# Reading a Binder Interface, One Edit at a Time

## How the starting design sits

The target is the nucleotide modification associated domain-containing protein from a Megaviridae environmental sample, possibly one domain of it. The binder is a 71-residue minibinder. Structures and effects on binding alike are computed here; no experiment stands behind them.

Target sequence: MTNNTNNTDKRVEQMMKVQHEGLELFKKKNMDYGDAFATYGAIGVLVRIGDKILRLQSITKNSLTLVNSESIRDTLIDLHNYSAMAIMLLDESIEENYPHAPPPSPLSDTTPELA

Starting design: SNNLTLEQLMSMMNEIYAFARQAKKENGSVTYDELLDKAKALAKEKGYPDPVLDFFKPMIRDYLKYLALDQ

Structure prediction before any mutation:
């Protein structure tokens, strides 16, 4: 008997816990720094992503991964958030450059307005 | 202009971090205010508008935590 459903439910729960931790960290940093991450749009966020990848490469080059697990985990949570934040800025840029496009909505019948 | 390129931002990041490593090597430590002052000097030298400093502030704080773990 396979436990695919149970393993899938466990993985979803694991993802939700990481995402919740990321959200709480984002709220704290947003209170501290405001929109500093957005200054240069998604390109600026890519700079921060690159910084964190270089950080991971440095941390792991001495093969002390178990000793450094908290630093690796903190860096990965930052990367998770930066990926989401880059998406947020890309979505915002589309809305600003194409303000007349209707948003997706299950209740909207106004999409034919553009046709 | 407020539209800096990826290369410009990466270059400024690397210059700030190199200064931090040298200051730690020479003085045993480096402070947030010292790194922020370096960033201000770089922005002035490069002609970058002040928003670049706000962009780097959280990166500088994070880098200091990393340096504190490295002897």
């Amino acid at each position: 008997m396979t436990n695919n459903t149970n393993n899938t439910d466990k993985r979803v729960e694991q993802m939700m816990k990481v995402q919740h931790e990321g959200l709480e960290l984002f709220k704290k940093k947003n209170m501290d720094y405001g929109d500093a991450f957005a200054t240069y749009g998604a390109i600026g966020v890519l700079v921060r992503i690159g910084d964190k990848i270089l950080r991971l490469q440095s941390i792991t080059k001495n093969s002390l991964t178990l000793v450094n697990s908290e630093s690796i985990r903190d860096t990965l949570i930052d990367l998770h958030n930066y990926s989401a934040m880059a998406i947020m800025l890309l979505d915002e840029s589309i809305e600003e450059n194409y303000p007349h496009a209707p948003p997706p909505s299950p209740l909207s019948d106004t999409t034919p307005e553009l046709a | 202009s407020n539209n800096l390129t990826l290369e410009q931002l990466m270059s400024m990041m690397n210059e700030i971090y190199a200064f931090a490593r040298q200051a730690k090597k020479e003085n045993g430590s480096v402070t947030y205010d010292e790194l922020l002052d370096k960033a201000k000097a770089l922005a002035k030298e490069k002609g970058y508008p002040d928003p670049v400093l706000d962009f780097f502030k959280p990166m500088i704080r994070d880098y200091l935590k990393y340096l504190a773990l490295d002897q």

The binder lays helix 1 and helix 3 against a helical surface of the target. One part of that surface is mostly greasy, built around the target's Tyr40, Ile43 and Val47. The binder's Leu4, Leu6, Leu9 and Met10 face it, while Val52 and Phe55 reach it from helix 3. The other part is charged, with the target's Asp51, Lys52, Arg55 and Asp78. There the binder offers Tyr17, Met59, Asp62 and Tyr66. Pro58 rests on the target's Tyr33.

In each round, one or two edits are made to the current lead, which is replaced only when a variant is predicted to bind better.

## The charged side of the site

The first round pairs Met59Lys with Asp62Trp, both on helix 3. Met59 lies against the target's Arg48 and Asp51. Asp62 forms salt bridges with the target's Lys52 and Arg55, though the target's Asp78, also negative, is close by. I only have budget for variants that improve binding. Does this pair qualify?

It doesn't; predicted binding drops sharply. The model no longer settles the binder at the site, so there are no new contacts to read. A likely factor is charge: the pair removes a negative residue facing Lys52 and Arg55 and adds a positive one beside Arg48.

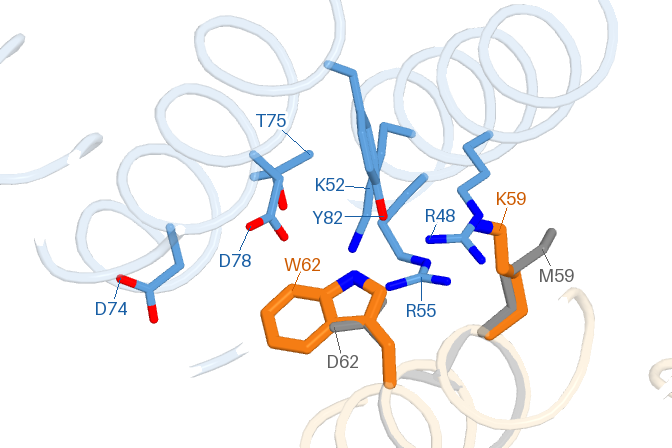
Met59Lys and Asp62Trp, new side chains in orange and old in gray, laid onto the earlier pose near the target's Arg48, Lys52, Arg55 and Asp78 in blue. Dashes in these pictures mark polar contacts in a single prediction; the text counts only contacts that most of the models share.

Next come Tyr17Phe on helix 1 and Tyr66Val on helix 3. Tyr17 packs against the target's Asp51 and hydrogen-bonds to it. Tyr66 lies on the target's Arg55 and hydrogen-bonds to Ser58. Does this pair sacrifice binding strength?

Yes, a large amount by the model's estimate, and again the binder has no reliable placement. Both edits remove a hydroxyl from a polar area, which may be the cause, but the round can't say which one matters more.

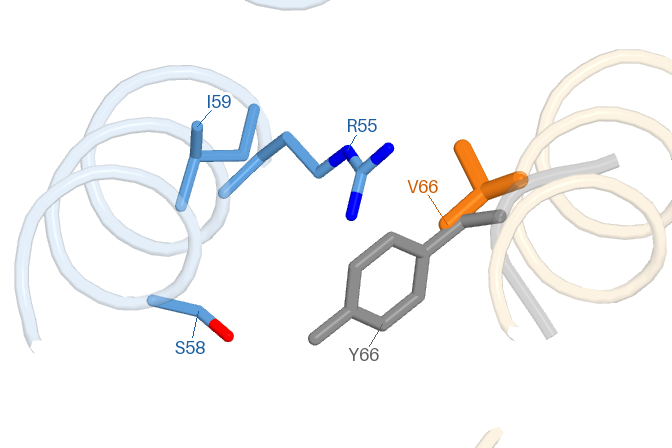
Tyr66Val beside the target's Arg55, Ser58 and Ile59.

## The middle of helix 3

Phe55 is central to helix 3. Its ring touches the target's Thr39, Tyr40, Gly44, Val47 and Arg48, and its backbone hydrogen-bonds to Arg48. Is Phe55Tyr a neutral change as far as binding goes?

No, it's beneficial: the prediction improves plainly. Tyr55 gives up contact with the target's Thr39 and Val47, but its side chain now hydrogen-bonds to the backbone of Gly44, and the backbone bond to Arg48 stays. That extra polar contact probably explains the gain. The current lead now carries Phe55Tyr.

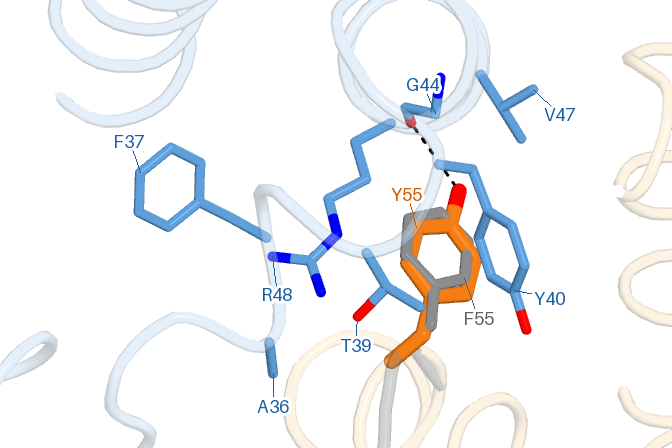
Phe55Tyr among the target's Tyr40, Gly44, Val47 and Arg48.

## Polar anchors and the greasy end

This round combines Tyr17Val with Asp62Glu. Tyr17 still holds the target's Asp51, and Asp62 now pairs with the target's Lys52, with Asp78 still near. With a budget only for improvements, is this pair worth making?

It isn't; predicted binding falls a long way and the pose is lost. Valine can't replace tyrosine's hydrogen bond, a plausible cause. Glutamate keeps the charge but is longer, and its share of the loss is unknown.

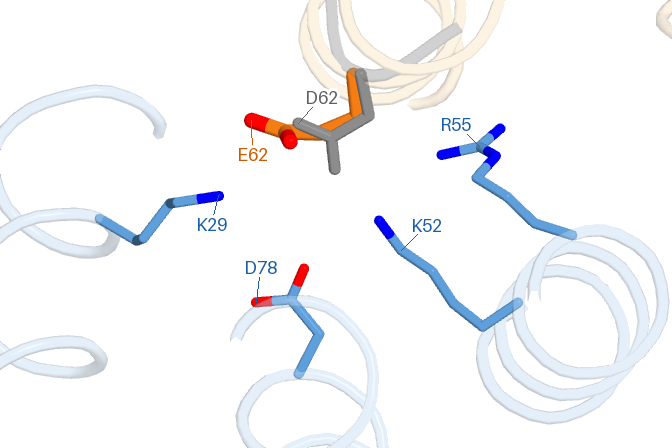
Asp62Glu laid onto the earlier pose, near the target's Lys29, Lys52, Arg55 and Asp78.

Leu4, in the loop before helix 1, packs against the target's Tyr40. Leu9 covers the target's Tyr40 and Val47. Do Leu4Met and Leu9Arg together sacrifice binding strength?

Yes, heavily, the model predicts, and it finds no dependable position for the binder. Arginine's charge probably sits badly against a greasy patch, whereas methionine is the milder swap. The two aren't separated here.

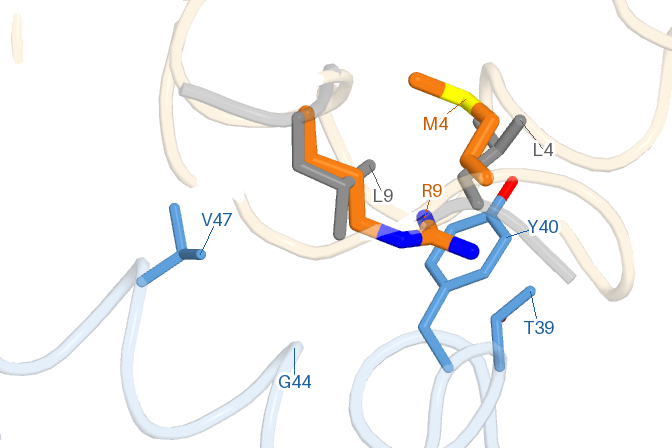
Leu4Met and Leu9Arg laid onto the earlier pose, near the target's Thr39, Tyr40, Gly44 and Val47.

## Around the target's Tyr40, and out to Arg55

Val52, near the start of helix 3, packs on the target's Tyr40 and hydrogen-bonds to it through its backbone. Is Val52Pro neutral for binding?

No, it's detrimental, with a plain predicted loss. Pro52 touches the target's Thr39 instead, as Tyr55 now does too, but both of position 52's contacts with Tyr40 are gone. Losing that backbone hydrogen bond is the likely reason.

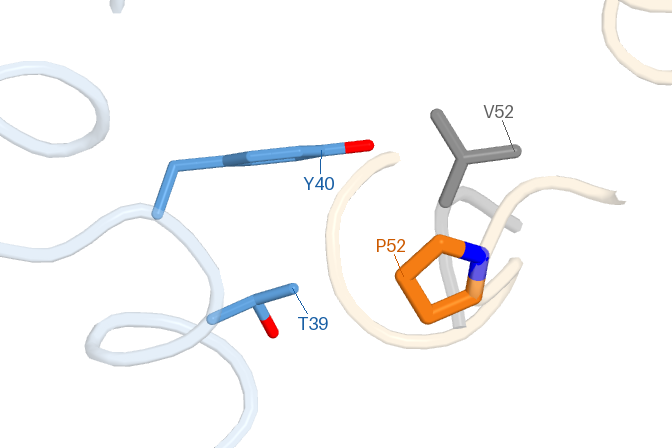
Val52Pro beside the target's Thr39 and Tyr40.

Leu4Trp and Tyr66Leu come together next. Leu4 packs on the target's Tyr40. In the current lead, Tyr66 touches the target's Arg55, Ser58 and Ile59 and hydrogen-bonds to Ser58. Does the pair earn a place in an improvements-only budget?

It doesn't; binding is predicted to be much weaker. Trp4 still reaches Tyr40, and Asn2 and Leu9 gain contacts, but Val52 shifts from Tyr40 to Thr39. Leu66 barely meets Arg55. Leucine can't make tyrosine's hydrogen bond, which may contribute, though tryptophan's bulk may matter as well.

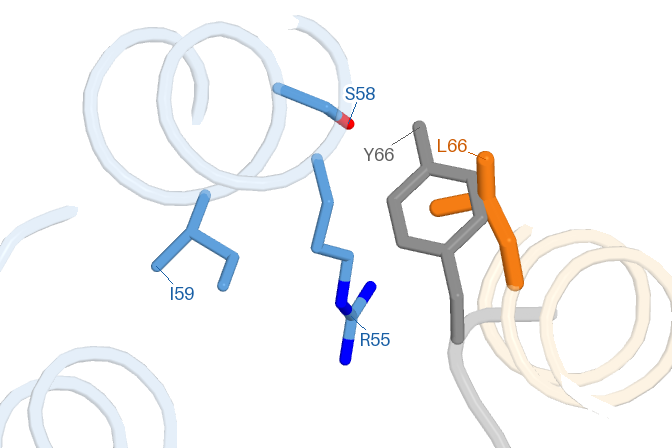
Tyr66Leu beside the target's Arg55, Ser58 and Ile59.

Now Leu6Tyr joins Tyr66Asn. Leu6 makes only light contact with the target's Ile43 and Val47, while Tyr66 has the contacts just described. Does this pair sacrifice binding strength?

No, predicted strength improves by a large margin. Tyr6 packs firmly against the target's Ile43, Leu46 and Val47. Asn66 keeps Arg55 but gives up Ser58, and the binder's Asp70 gains a salt bridge with Arg55. The larger ring at position 6 probably helps by covering more of the greasy patch, but this round can't divide the credit. Both edits join Phe55Tyr in the current lead.

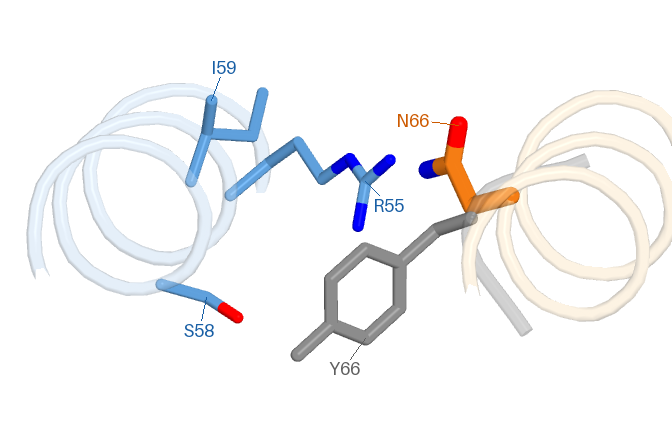
Tyr66Asn beside the target's Arg55, Ser58 and Ile59.

Val52 returns, this time as Val52Ile. The old residue has its packing and backbone hydrogen bond with the target's Tyr40. Is the edit neutral?

Yes, neutral, according to the model. Ile52 keeps both contacts, and the two side chains are similarly greasy and close in size. The current lead stays.

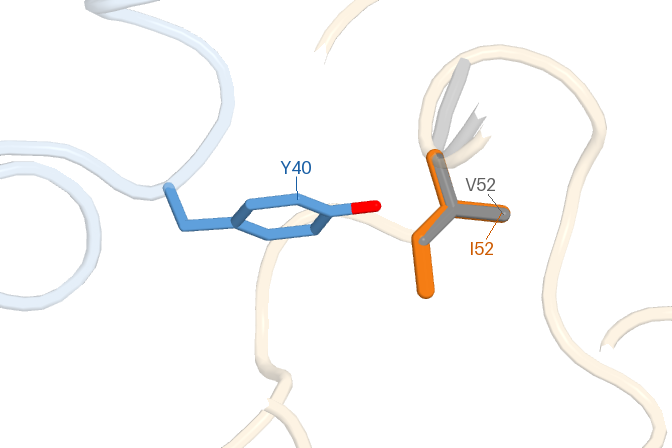
Val52Ile beside the target's Tyr40.

## Helix 1 against the greasy patch

Tyr6Ala and Tyr55Phe are tried together. Tyr6 covers the target's Ile43, Leu46 and Val47. Tyr55 packs on the target's Tyr40, Gly44 and Arg48, with its side chain hydrogen-bonded to Gly44's backbone. Would an improvements-only budget cover this pair?

It wouldn't; predicted binding drops sharply. Ala6 only grazes Ile43 and Val47, and Phe55 regains Thr39 but loses the bond to Gly44. Lost bulk and a lost hydrogen bond both fit the result, in unknown proportion.

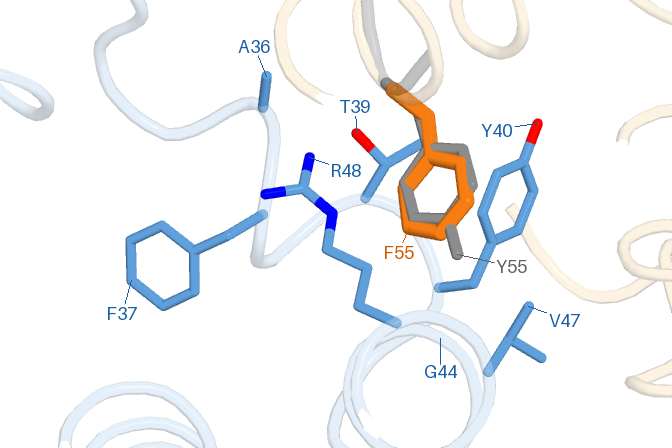
Tyr55Phe among the target's Thr39, Tyr40, Gly44 and Arg48.

Leu9Phe stands alone. Leu9 packs on the target's Tyr40 and Val47. Does the larger ring sacrifice binding strength?

Yes, a great deal of it, by prediction. Phe9 touches the same two residues, but the binder's Leu4 loses Tyr40 and Lys57 loses Tyr33. The ring may simply be too big, pushing its neighbors away.

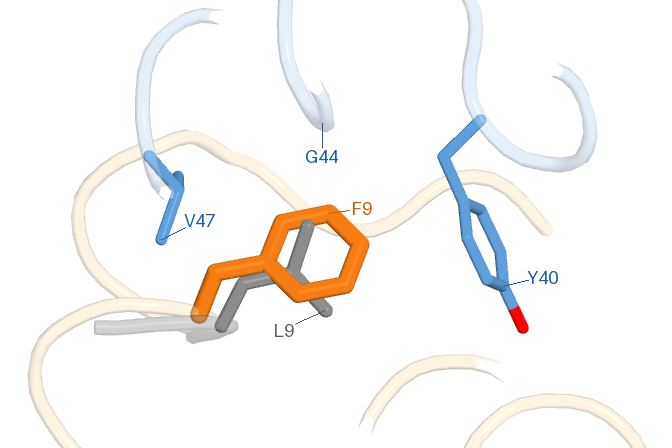
Leu9Phe beside the target's Tyr40, Gly44 and Val47.

Tyr6Phe is paired with Met59Ile. Tyr6 has its three greasy neighbors, and Met59 lies on the target's Arg48 and Asp51. Is the pair neutral?

No, it's detrimental, a plain loss in the model. Phe6 keeps all three contacts, but Ile59 loses Asp51, and Tyr55 loses its packing and backbone hydrogen bond with Arg48. The shorter reach of isoleucine may play a part; the cost of phenylalanine alone stays open.

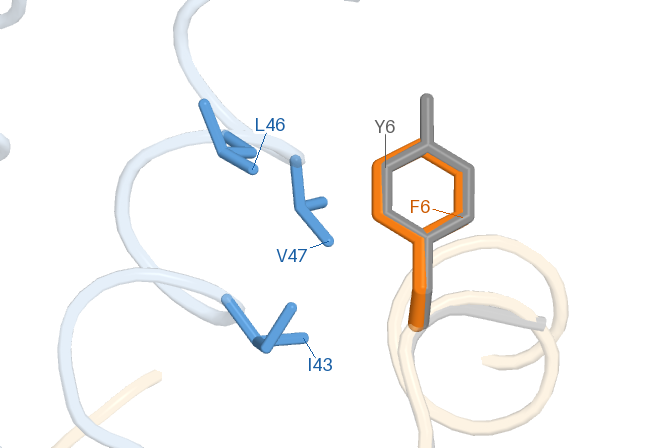
Tyr6Phe beside the target's Ile43, Leu46 and Val47.

Leu9Tyr and Pro58Glu follow. Leu9 packs on the target's Tyr40 and Val47, and Pro58 on the target's Tyr33. Does the pair qualify as an improvement?

It doesn't; a large drop is predicted. This happens despite new contacts: Tyr9 adds Ile43 and Gly44, and Glu58 gains a salt bridge with Lys29 and a hydrogen bond to Tyr82. Meanwhile Leu4 loses Tyr40, and Tyr55 loses its backbone bond to Arg48. As with phenylalanine, a ring at position 9 may be too large.

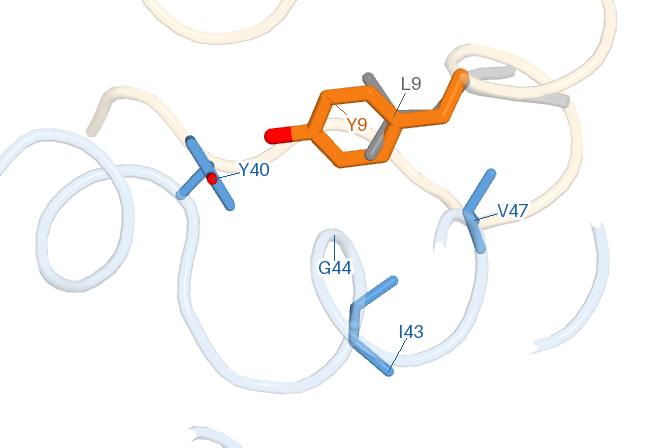
Leu9Tyr among the target's Tyr40, Ile43, Gly44 and Val47.

## The rim of helix 3

Pro51Lys and Leu69Glu sit at opposite ends of helix 3. Pro51 lightly touches the target's Thr39 and Tyr40, and Leu69 lightly touches the target's Arg55 and Ser71. Do they sacrifice binding strength?

No, strength is preserved, the model suggests. Lys51 packs more closely on Thr39 and Tyr40. Glu69 forms a salt bridge with Arg55 but also comes near the target's Asp74, another negative charge, so attraction and repulsion may offset each other.

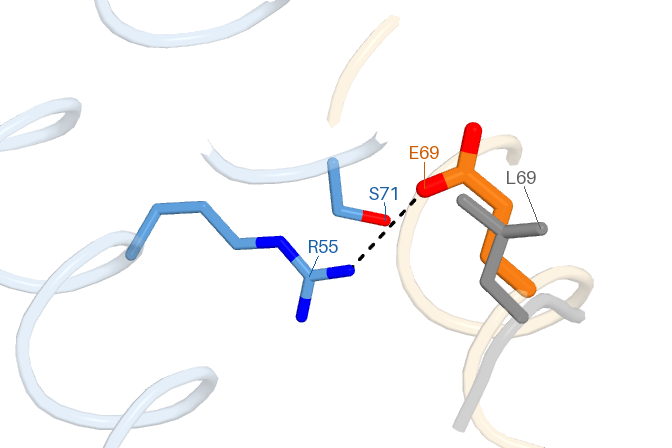
Leu69Glu beside the target's Arg55 and Ser71.

Ala23Leu, on helix 1, is combined with Val52Ile. Ala23 has no lasting contact with the target, while Val52 holds Tyr40 as before. Is this pair neutral?

Yes, the prediction is flat. Leu23 still touches nothing on the target, and Ile52 repeats valine's contacts, so little changes where the proteins meet.

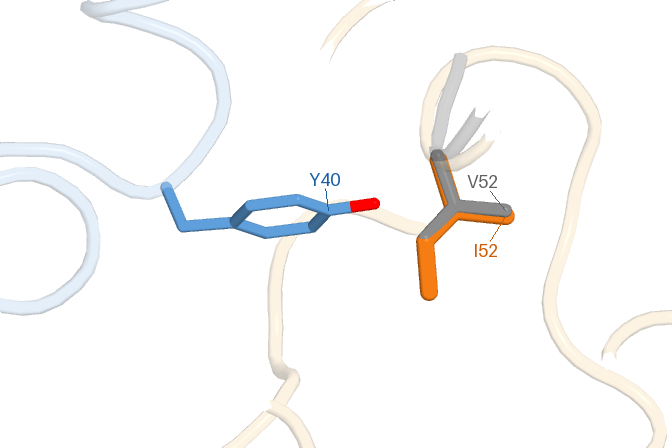
Val52Ile, from the round with Ala23Leu, beside the target's Tyr40.

Leu69Gln tests the rim alone, starting from leucine's light touch on the target's Arg55 and Ser71. Does it qualify for the improvements-only budget?

It doesn't; predicted binding is flat. Gln69 hydrogen-bonds to both residues, yet Lys57 loses the target's Tyr33. The contacts don't clearly explain why the new bonds add nothing.

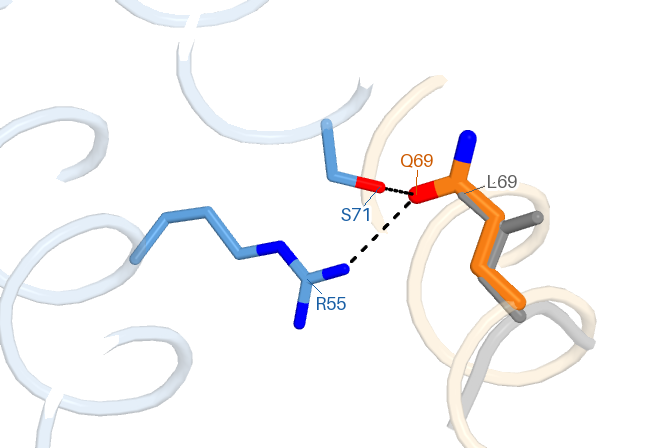
Leu69Gln beside the target's Arg55 and Ser71.

Asn66Tyr restores the starting residue at a position where asparagine packs on the target's Arg55. Does going back sacrifice binding strength?

Yes, plainly, in the model. Tyr66 regains its hydrogen bond to Ser58, but the binder's Asp70 loses its salt bridge with Arg55, and Met59 loses Asp51. The bulkier ring may crowd Asp70. Since this edit is alone, it supports asparagine in its own right.

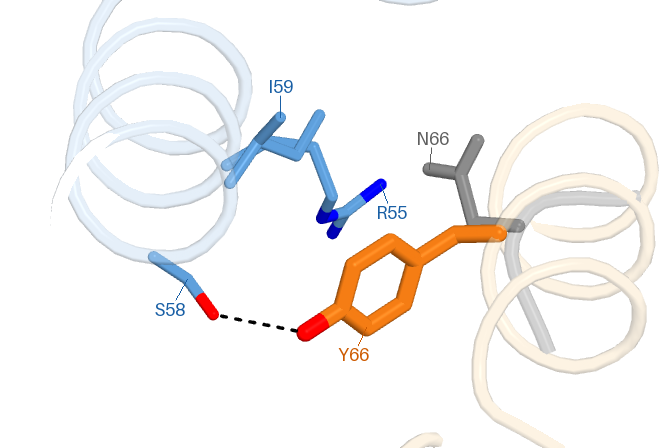
Asn66Tyr beside the target's Arg55, Ser58 and Ile59.

## Leu9 and the far half of helix 3

Leu9Lys puts a charge where leucine packs on the target's Tyr40 and Val47. Is it neutral?

No, it's strongly detrimental by prediction, and the binder loses its defined pose. A positive charge facing a greasy patch is the likely problem.

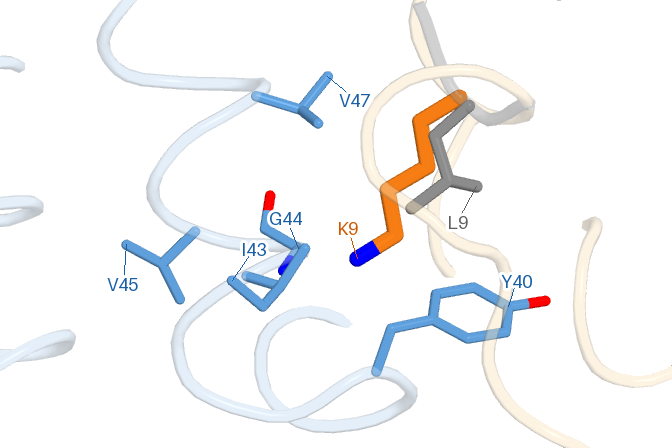
Leu9Lys laid onto the earlier pose, near the target's Tyr40, Ile43 and Val47.

Pro58Lys and Asp62Met change two neighbors on helix 3. Pro58 packs on the target's Tyr33, and Asp62 now bridges the target's Lys29 and Lys52. Does this pair belong among the improvements?

It doesn't; predicted binding falls steeply and the placement dissolves. Methionine can't form salt bridges, and the new lysine adds positive charge near Lys29. Either could contribute.

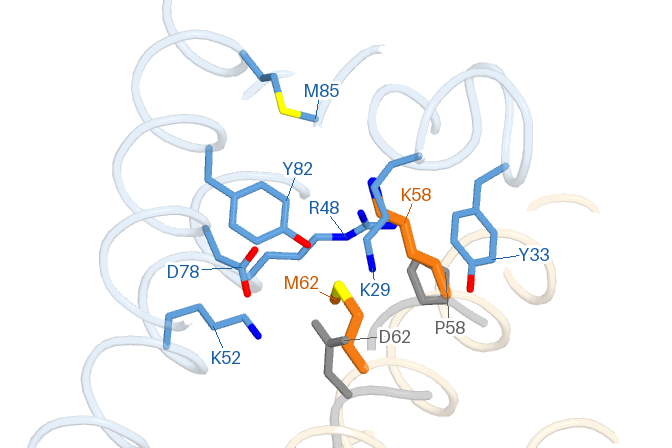
Pro58Lys and Asp62Met laid onto the earlier pose, near the target's Lys29, Tyr33, Lys52 and Asp78.

## Where the design ends up

The best design overall carries Leu6Tyr, Phe55Tyr and Tyr66Asn, and is predicted to bind far better than the start.

Final design: SNNLTYEQLMSMMNEIYAFARQAKKENGSVTYDELLDKAKALAKEKGYPDPVLDYFKPMIRDYLKNLALDQ

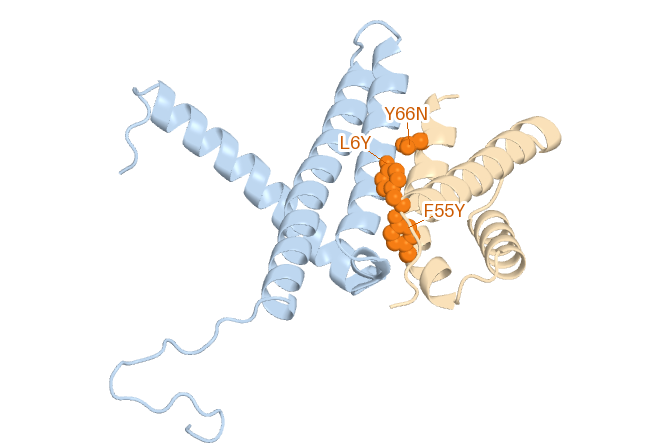
The whole final complex, with the target in pale blue, the binder in pale orange and the changed side chains as orange spheres.

## What this target wants from a binder

On the greasy patch, the predictions favor leucine at position 9. Phenylalanine and lysine each fail there alone, so both extra bulk and charge are best avoided. Position 6 seems to want a large aromatic. Tyrosine is the best seen, though every edit there came with a partner. Leu4 is worth keeping, on similarly shared evidence.

In the middle of helix 3, tyrosine at position 55 is favored for its bond to Gly44's backbone. Position 52 accepts valine or isoleucine but not proline.

On the charged side, asparagine beats tyrosine at position 66 and leaves Asp70 free to pair with Arg55. Keeping Tyr17 near Asp51, and Asp62 near Lys29 and Lys52, looks prudent. So does keeping Met59 and Pro58. Every variant at these four positions fared worse, but always alongside another edit.

The rim at position 69 tolerates polar residues without rewarding them. New contacts alone don't promise stronger predicted binding; it also matters what the neighboring residues lose.